Substitutions in a minibinder against a Campylobacter HTH domain protein

An exposed β-strand poses a particular chemical problem. Its backbone offers hydrogen bonds to a partner strand, but water satisfies those groups too, so the partner must also suit the greasy and charged side chains around them. The target here, a helix-turn-helix (HTH) domain protein from Campylobacter, presented such a site.

Target sequence: MDPKDFLASHDIAPTALRVQIVQILSEKKCPVSYDELVEQTGANKTTIYRNIALLEEKNLIITSENNHKSFYELTDGAKAYFVCESCHKMEEISMPALSQKNVKSVLVRGLCEKCGG

Starting binder sequence: GIFSADELEVEIKIEFDKPDVRKSLEDAEYRKIFDIASVFIEELRKQGYIAESIDIVPDDKNGNMLNIIIRAKKKKKKKKNN

Predicted structure:
Amino acid sequence: MDPKDFLASHDIAPTALRVQIVQILSEKKCPVSYDELVEQTGANKTTIYRNIALLEEKNLIITSENNHKSFYELTDGAKAYFVCESCHKMEEISMPALSQKNVKSVLVRGLCEKCGG
Amino acid sequence: GIFSADELEVEIKIEFDKPDVRKSLEDAEYRKIFDIASVFIEELRKQGYIAESIDIVPDDKNGNMLNIIIRAKKKKKKKKNN
């Protein structure tokens, strides 16, 4: 995916920061937190929040919650992951074979082996 | 990763061609939801889990999406006496 073309096709100006955000979200195996977006882009949290809100308004990202923090993934990403409810680690898992194309995200919540699951 | 928790919650985000699916679902949409849920129920069974409930919940952020929430409990190997 080309982040500039992705943004432009949805009528969003492809600023350098927005390109970075889309690139990070497309490359990561798991949903990405605010803190990780701040760290990898060098932008402050307020700036990240504003751009995430824009992408949410356009239905281009999926927001999930882990340990009371928001995590983000691209709507086109269609990935499955496991989240430990105790340690909050996330791990990409295999998506089962589906005949339906409209599954956009799968999150499994439980306890990992380390936390006594 | 193999799951070993006594209980799991599976949240499946699905998209529809409607701009706001919270207002109504028709039989065709329910059948698609059930077909998707059935795939995950079977995968859970293969991992040793029994689905105990299925809920359909509107997505908080995306009006064209719903969440299928499957709650599952691990099969108890020793529960043969009841």
């Amino acid at each position: 995916m080309d982040p500039k073309d992705f943004l432009a096709s949805h009528d969003i100006a492809p600023t350098a920061l927005r390109v970075q955000i889309v690139q990070i979200l497309s490359e990561k195996k798991c949903p990405v937190s605010y803190d990780e977006l701040v760290e990898q882009t060098g932008a402050n949290k307020t700036t990240i929040y504003r751009n995430i809100a824009l992408l949410e308004e356009k239905n281009l990202i999926i927001t999930s919650e882990n340990n009371h923090k928001s995590f983000y993934e691209l709507t086109d990403g269609a990935k499955a992951y496991f989240v430990c409810e105790s340690c909050h680690k996330m791990e990409e898992i295999s998506m089962p074979a589906l005949s339906q194309k409209n599954v956009k995200s799968v999150l499994v919540r439980g306890l990992c082996e380390k936390c006594g699951g | 990763g193999i799951f070993s928790a006594d209980e799991l919650e599976v949240e499946i985000k699905i998209e529809f061609d409607k701009p706001d699916v919270r207002k109504s679902l028709e039989d065709a949409e329910y059948r698609k939801i059930f077909d998707i849920a059935s795939v995950f129920i079977e995968e859970l069974r293969k991992q040793g889990y029994i689905a105990e409930s299925i809920d359909i919940v509107p997505d908080d952020k995306n009006g064209n999406m719903l969440n299928i929430i499957i709650r599952a409990k691990k099969k108890k190997k020793k529960k043969k006496n009841n």

The binder laid its first strand along target residues N102 to R109, with a helix and loops touching the flanks. All structures and binding effects described here were computed, and none was measured. Each mutant was made from the best design so far, the incumbent, and compared with it.

With K13Q, the binder's engagement with the target was predicted to be preserved. Glutamine kept the backbone hydrogen bonds to target K104 and S105 and traded contact with target I62 for a hydrogen bond to S105. The positive charge seemed dispensable, but the starting design remained the incumbent.

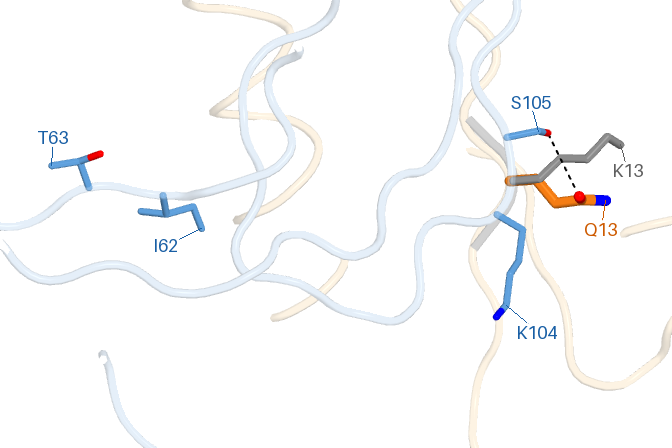
K13Q near target I62, K104 and S105, with the old side chain gray, the new one orange and target residues blue. Each close-up shows one of several predicted models, with close polar atoms joined by dashes; the description keeps to bonds found in a majority of the models.

The complex bearing E9W/I14H was predicted to be far looser. Binder E9 had paired with the backbone of target R109 and formed a salt bridge to its side chain, while I14 had grazed target N102. Neither replacement found steady contact, and the binder adopted a different pose, for which neither could be blamed individually.

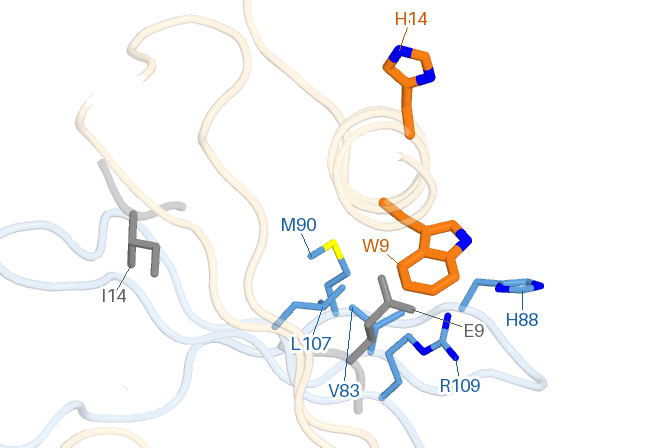
E9W/I14H, with the old binder laid onto the new pose, and target H88, M90, L107 and R109.

V10A/K61T made predicted binding weaker. Binder V10 had rested against target V108, which the smaller alanine scarcely reached, and threonine lost the faint contacts of K61 with target E56, N59 and T63. Reduced hydrophobic burial was a plausible cause, though it was not tested alone.

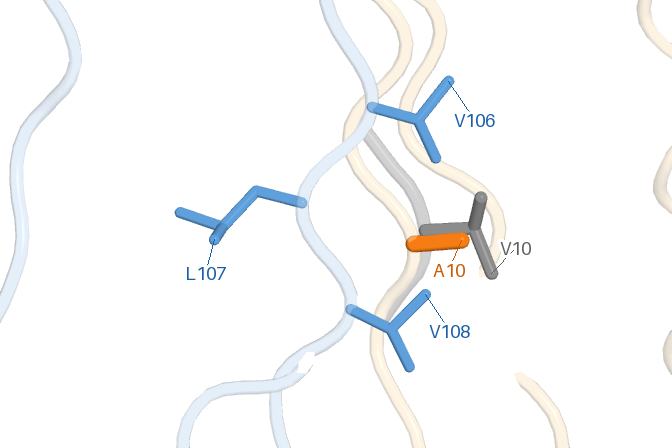
V10A beside target V106, L107 and V108.

In modelled binding, A5Y/K13N left the binder inferior to the incumbent. Tyrosine reached target F82, L111 and C112, whereas alanine had nestled against G110 and L111, and binder F3 lost target V108. Asparagine kept only the backbone pairing at position 13. A crowded loop or the shorter side chain could have been responsible.

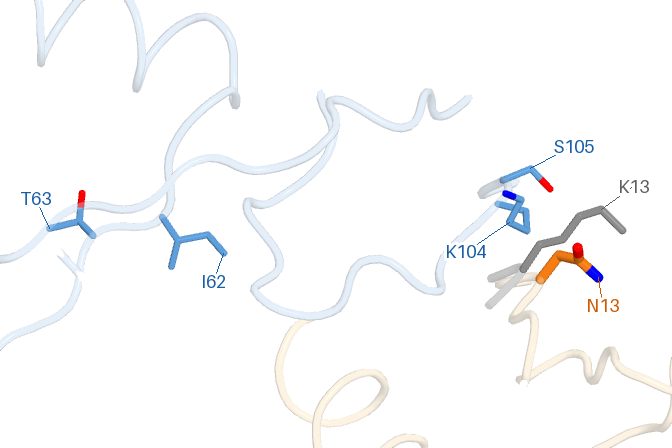
K13N near target I62, K104 and S105.

S4H/L8D probably gave a worse binder, by prediction. Binder S4 had touched target E113 and G117, and L8 had covered target V108. Neither new residue held a contact, the pose shifted, and binder A5 lost its seat. Aspartate is costly to strip of water, so it probably made a poor neighbor for valine.

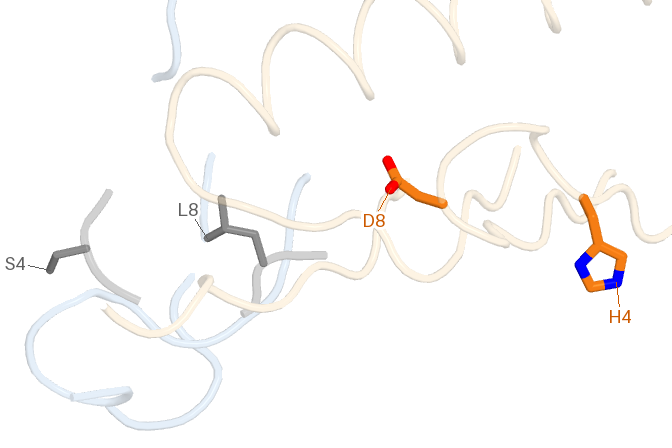
S4H/L8D, with the old binder laid onto the new pose and no target residue close enough to draw.

When the binder took on V39I/F40I in its helix, predicted engagement was unchanged. The original pair had met target P96 and L98, with F40 also reaching V106. The isoleucines both touched target A97, and I39 also met P96 and Q100. This surface apparently accepted more than one hydrophobic arrangement. The mutant was not retained.

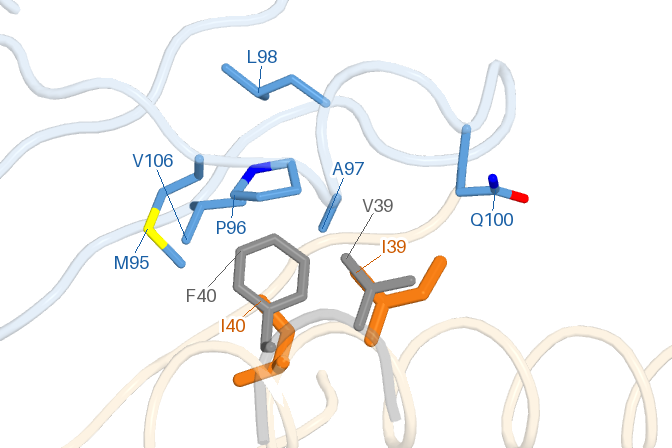
V39I/F40I near target P96, A97, L98, Q100 and V106.

The complex bearing I14V was predicted to be tighter. Valine settled against target N102, which isoleucine had only brushed, and binder K32 moved from target Q100 to hydrogen-bond with N102. Removing a methylene while keeping a strand-favoring branched side chain may have allowed a closer fit. This mutant became the incumbent.

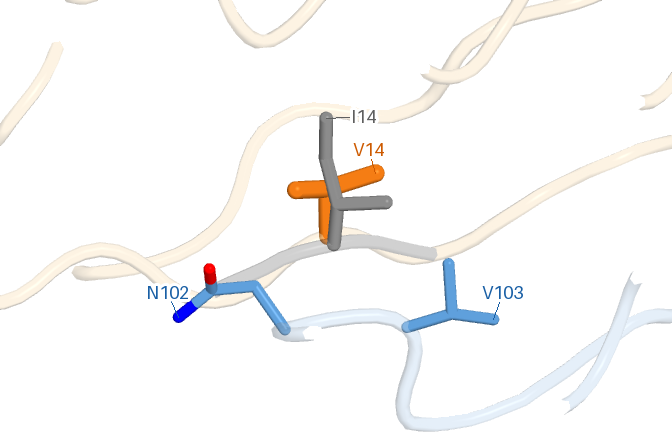
I14V beside target N102 and V103.

A5S/E15L made no appreciable difference to predicted binding and was set aside. Serine kept alanine's contacts and added a hydrogen bond to the backbone of target L111. Leucine lost the salt bridge to target K104 but still lay against it and paired with the N102 backbone. That salt bridge appeared nonessential here.

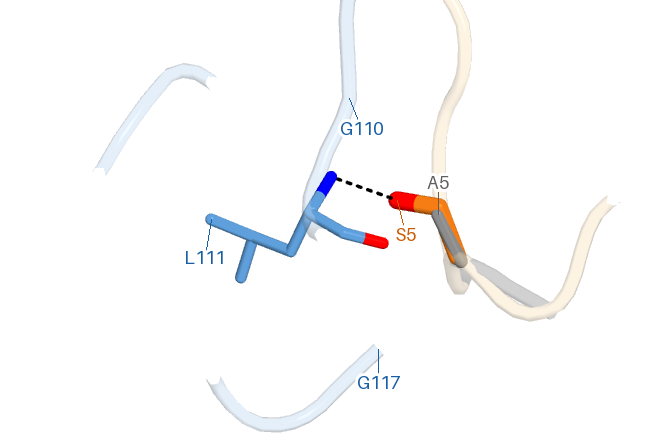
A5S near target G110, L111 and G117.

For predicted binding, E11D was inferior to the incumbent. Aspartate preserved the backbone pairing with target L107 and the salt bridge to R109, yet binder I12 and K13 lost side-chain contacts with target V106 and S105. Aspartate is shorter and less suited to strands than glutamate, so it may have kept the bridge at its neighbors' expense.

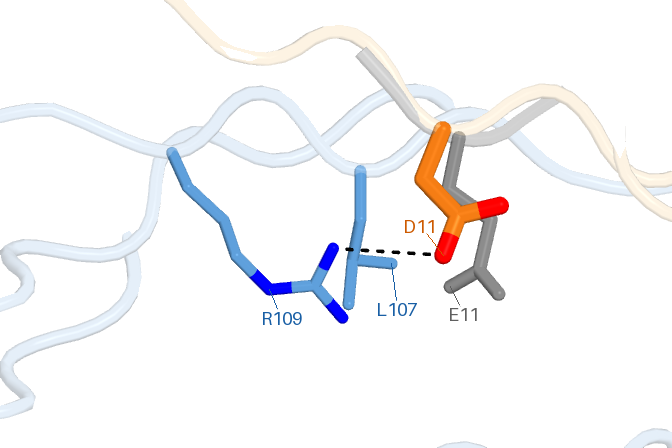
E11D beside target L107 and R109.

E11G/K32L yielded what was predicted to be a much worse binder. Glycine retained the backbone pairing but could not bridge to target R109, and its flexibility may have loosened the strand. Leucine could not replace lysine's hydrogen bond to target N102 and lay against Q100 instead. Either loss could have mattered.

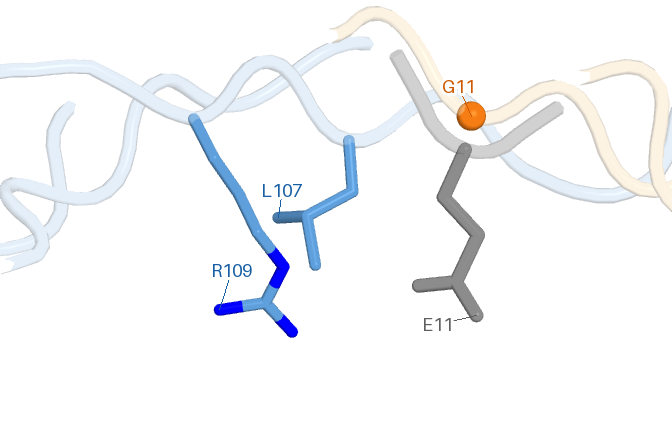
E11G beside target L107 and R109.

With E9Y/K13W, engagement was expected to be enhanced. Tyrosine gave up the salt bridge to target R109 while keeping the backbone pairing. Tryptophan covered target I62 and S105, as lysine had, and extended to S64 and L107. The broad indole ring plausibly buried more of this partly hydrophobic patch, although its effect was not isolated. Both substitutions joined I14V in the new incumbent.

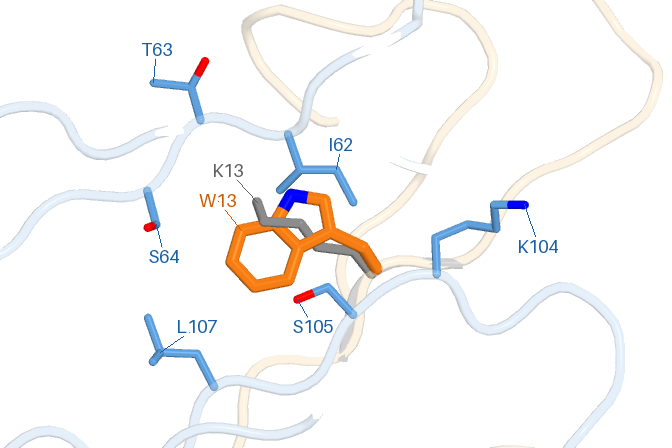
K13W among target I62, S64, S105 and L107.

The complex bearing I2P/E11D came out far looser in the prediction. Proline gained contact with target F82 and I93, where isoleucine had merely skimmed S94. Aspartate kept the bridge to target R109 but lost side-chain contact with L107. The result agreed with the earlier cost of E11D, though proline's share was unknown.

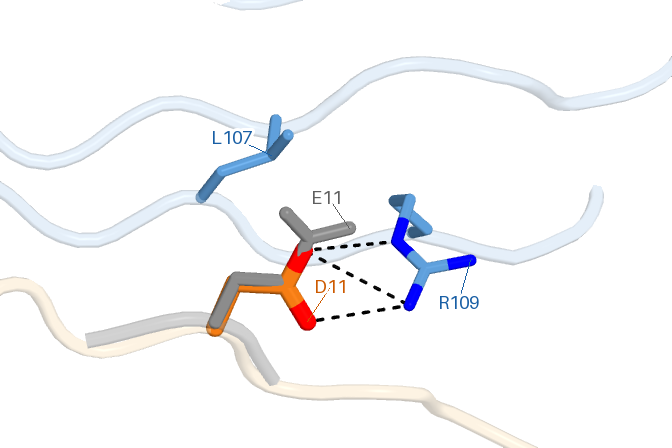
E11D next to target L107 and R109.

W13K/N62Q made computed binding much weaker. Lysine gained a hydrogen bond to the backbone of target T63 but relinquished S64 and L107, and binder M65 lost target I62 and T75. Glutamine kept asparagine's hydrogen bond to the target I61 backbone and added one to N59. The new polar bonds apparently could not replace the ring's coverage, although N62Q may have contributed.

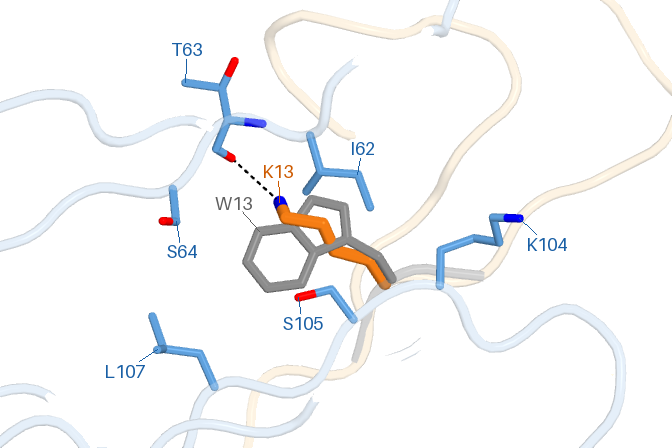
W13K among target I62, T63, S64 and L107.

In predicted binding, K32I made the binder far inferior to the incumbent. Isoleucine could not hydrogen-bond to target N102 and hardly touched it. Farther away, binder W13 lost target I62, S64 and S105. This isolated substitution suggested that a long polar side chain here helped seat the wider interface.

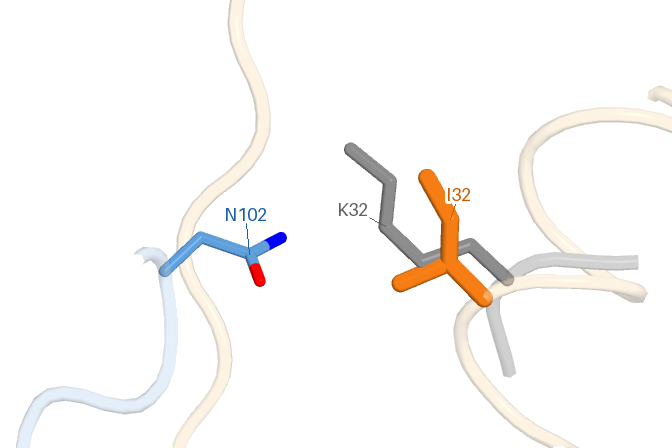
K32I near target N102.

K61R was probably a neutral change, according to the prediction. Arginine turned lysine's contact with target E56 into a salt bridge and also touched T63. An exposed ion pair competes with water, which might explain the lack of benefit. The incumbent kept K61.

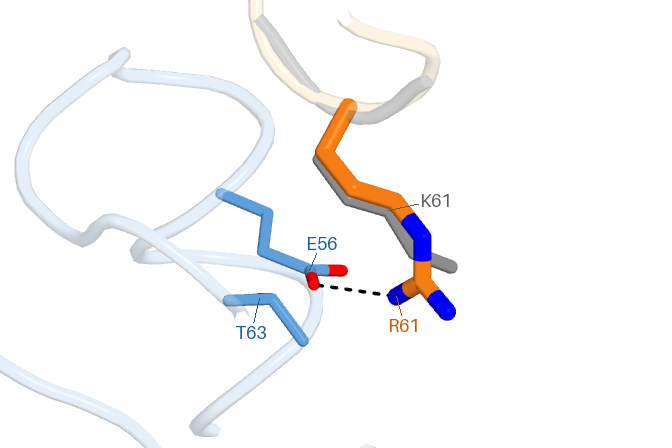
K61R near target E56 and T63.

When the binder took on A5S alone, its predicted engagement was impaired. Serine again kept the contacts with target G110 and L111 and hydrogen-bonded to the L111 backbone, so the contacts did not explain the decline. The earlier neutral result had involved E15L and a different incumbent.

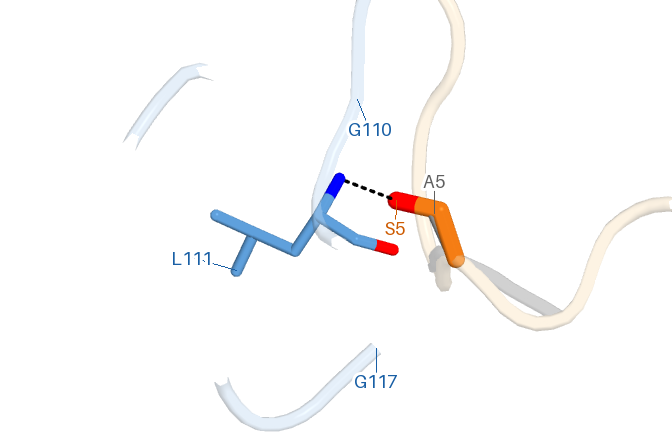
A5S beside target G110, L111 and G117.

The complex bearing V14M/E15Q was modelled as looser. Methionine only grazed target Q100, N102 and V103, losing valine's close fit, and the binder's helix contacts rearranged. Glutamine lost the salt bridge to target K104. Because E15L had also removed that bridge without evident cost, methionine was the likelier, though unproven, cause.

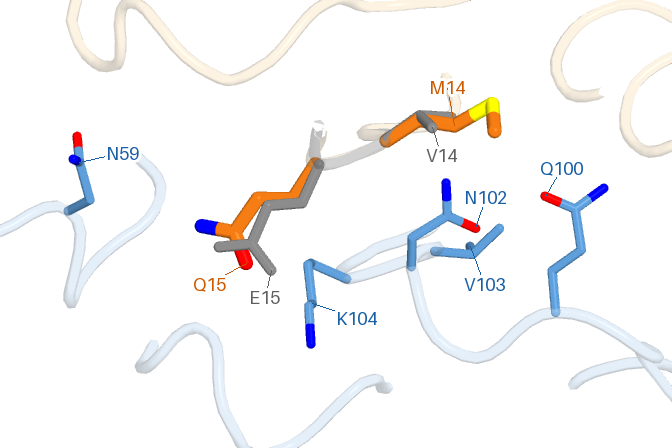
V14M/E15Q near target Q100, N102, V103 and K104.

S4N/E43M made predicted binding far weaker. Binder S4 and E43 had hydrogen-bonded to the backbones of target G117 and A97, respectively. Asparagine scarcely reached G117, methionine moved from target M95 to P96, and binder V14 lost target N102. Polar anchors at opposite ends of the interface vanished together, leaving their separate worth unclear.

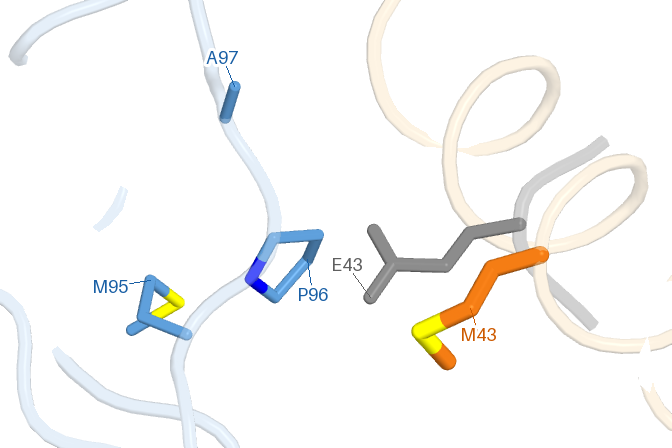
E43M near target M95, P96 and A97.

As modelled, F40V/E43R left the binder far inferior to the incumbent. Phenylalanine had filled the space among target M95, A97, V103 and V106, whereas valine made no steady contact. Arginine hydrogen-bonded to the backbone of target S94 instead of A97, and binder W13 lost much of its patch. Since isoleucine had earlier been tolerated at position 40 alongside V39I, the aromatic ring alone might not explain the loss.

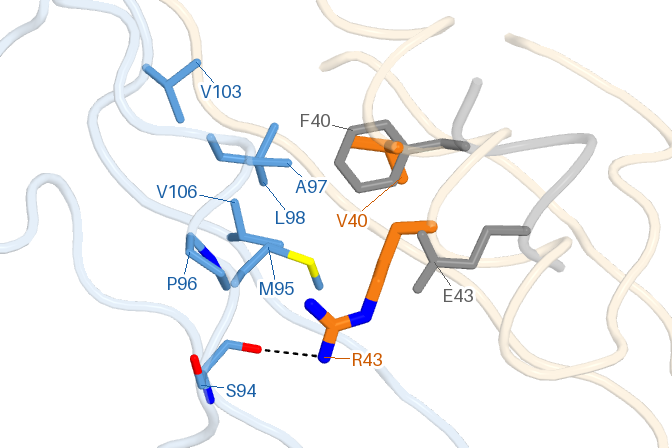
F40V/E43R near target S94, M95, A97, V103 and V106.

The best design overall carried E9Y/K13W/I14V. It was predicted to bind far better than the starting design, with a confidently modelled interface.

Final binder sequence: GIFSADELYVEIWVEFDKPDVRKSLEDAEYRKIFDIASVFIEELRKQGYIAESIDIVPDDKNGNMLNIIIRAKKKKKKKKNN

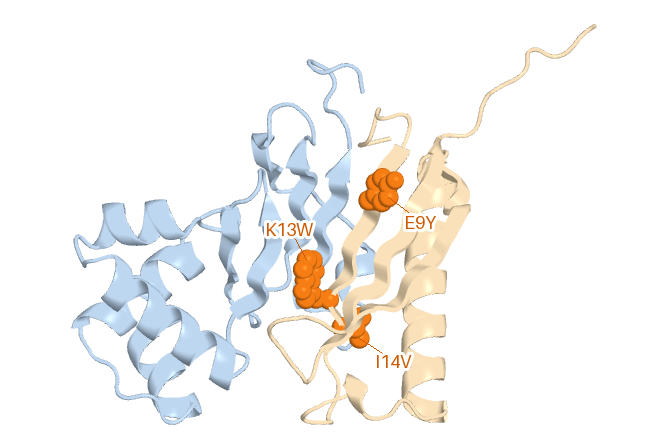
The final complex, with the target pale blue, the binder pale orange and side chains that differ from the start as orange spheres.

The predictions favored a binder whose residues 9 to 15 paired with the target backbone from R109 to N102. Along that strand they favored glutamate at 11 facing target R109, a compact valine at 14 against N102, and tryptophan at 13 over I62, S64, S105 and L107, though tryptophan arrived together with Y9. Hydrophobic binder residues F3, L8 and V10 covered target V108, while I12 and F40 met V103 and V106. Around this core, the predictions favored lysine at 32 for target N102 and alanine at 5, and, less certainly, S4 and E43 as partners for the target backbone.

They disfavored shortening E11, making position 32 hydrophobic, and combinations that shrank or charged the hydrophobic core. Salt bridges from binder positions 9, 15 and 61 appeared optional, and an added hydrogen bond did not by itself improve predicted binding.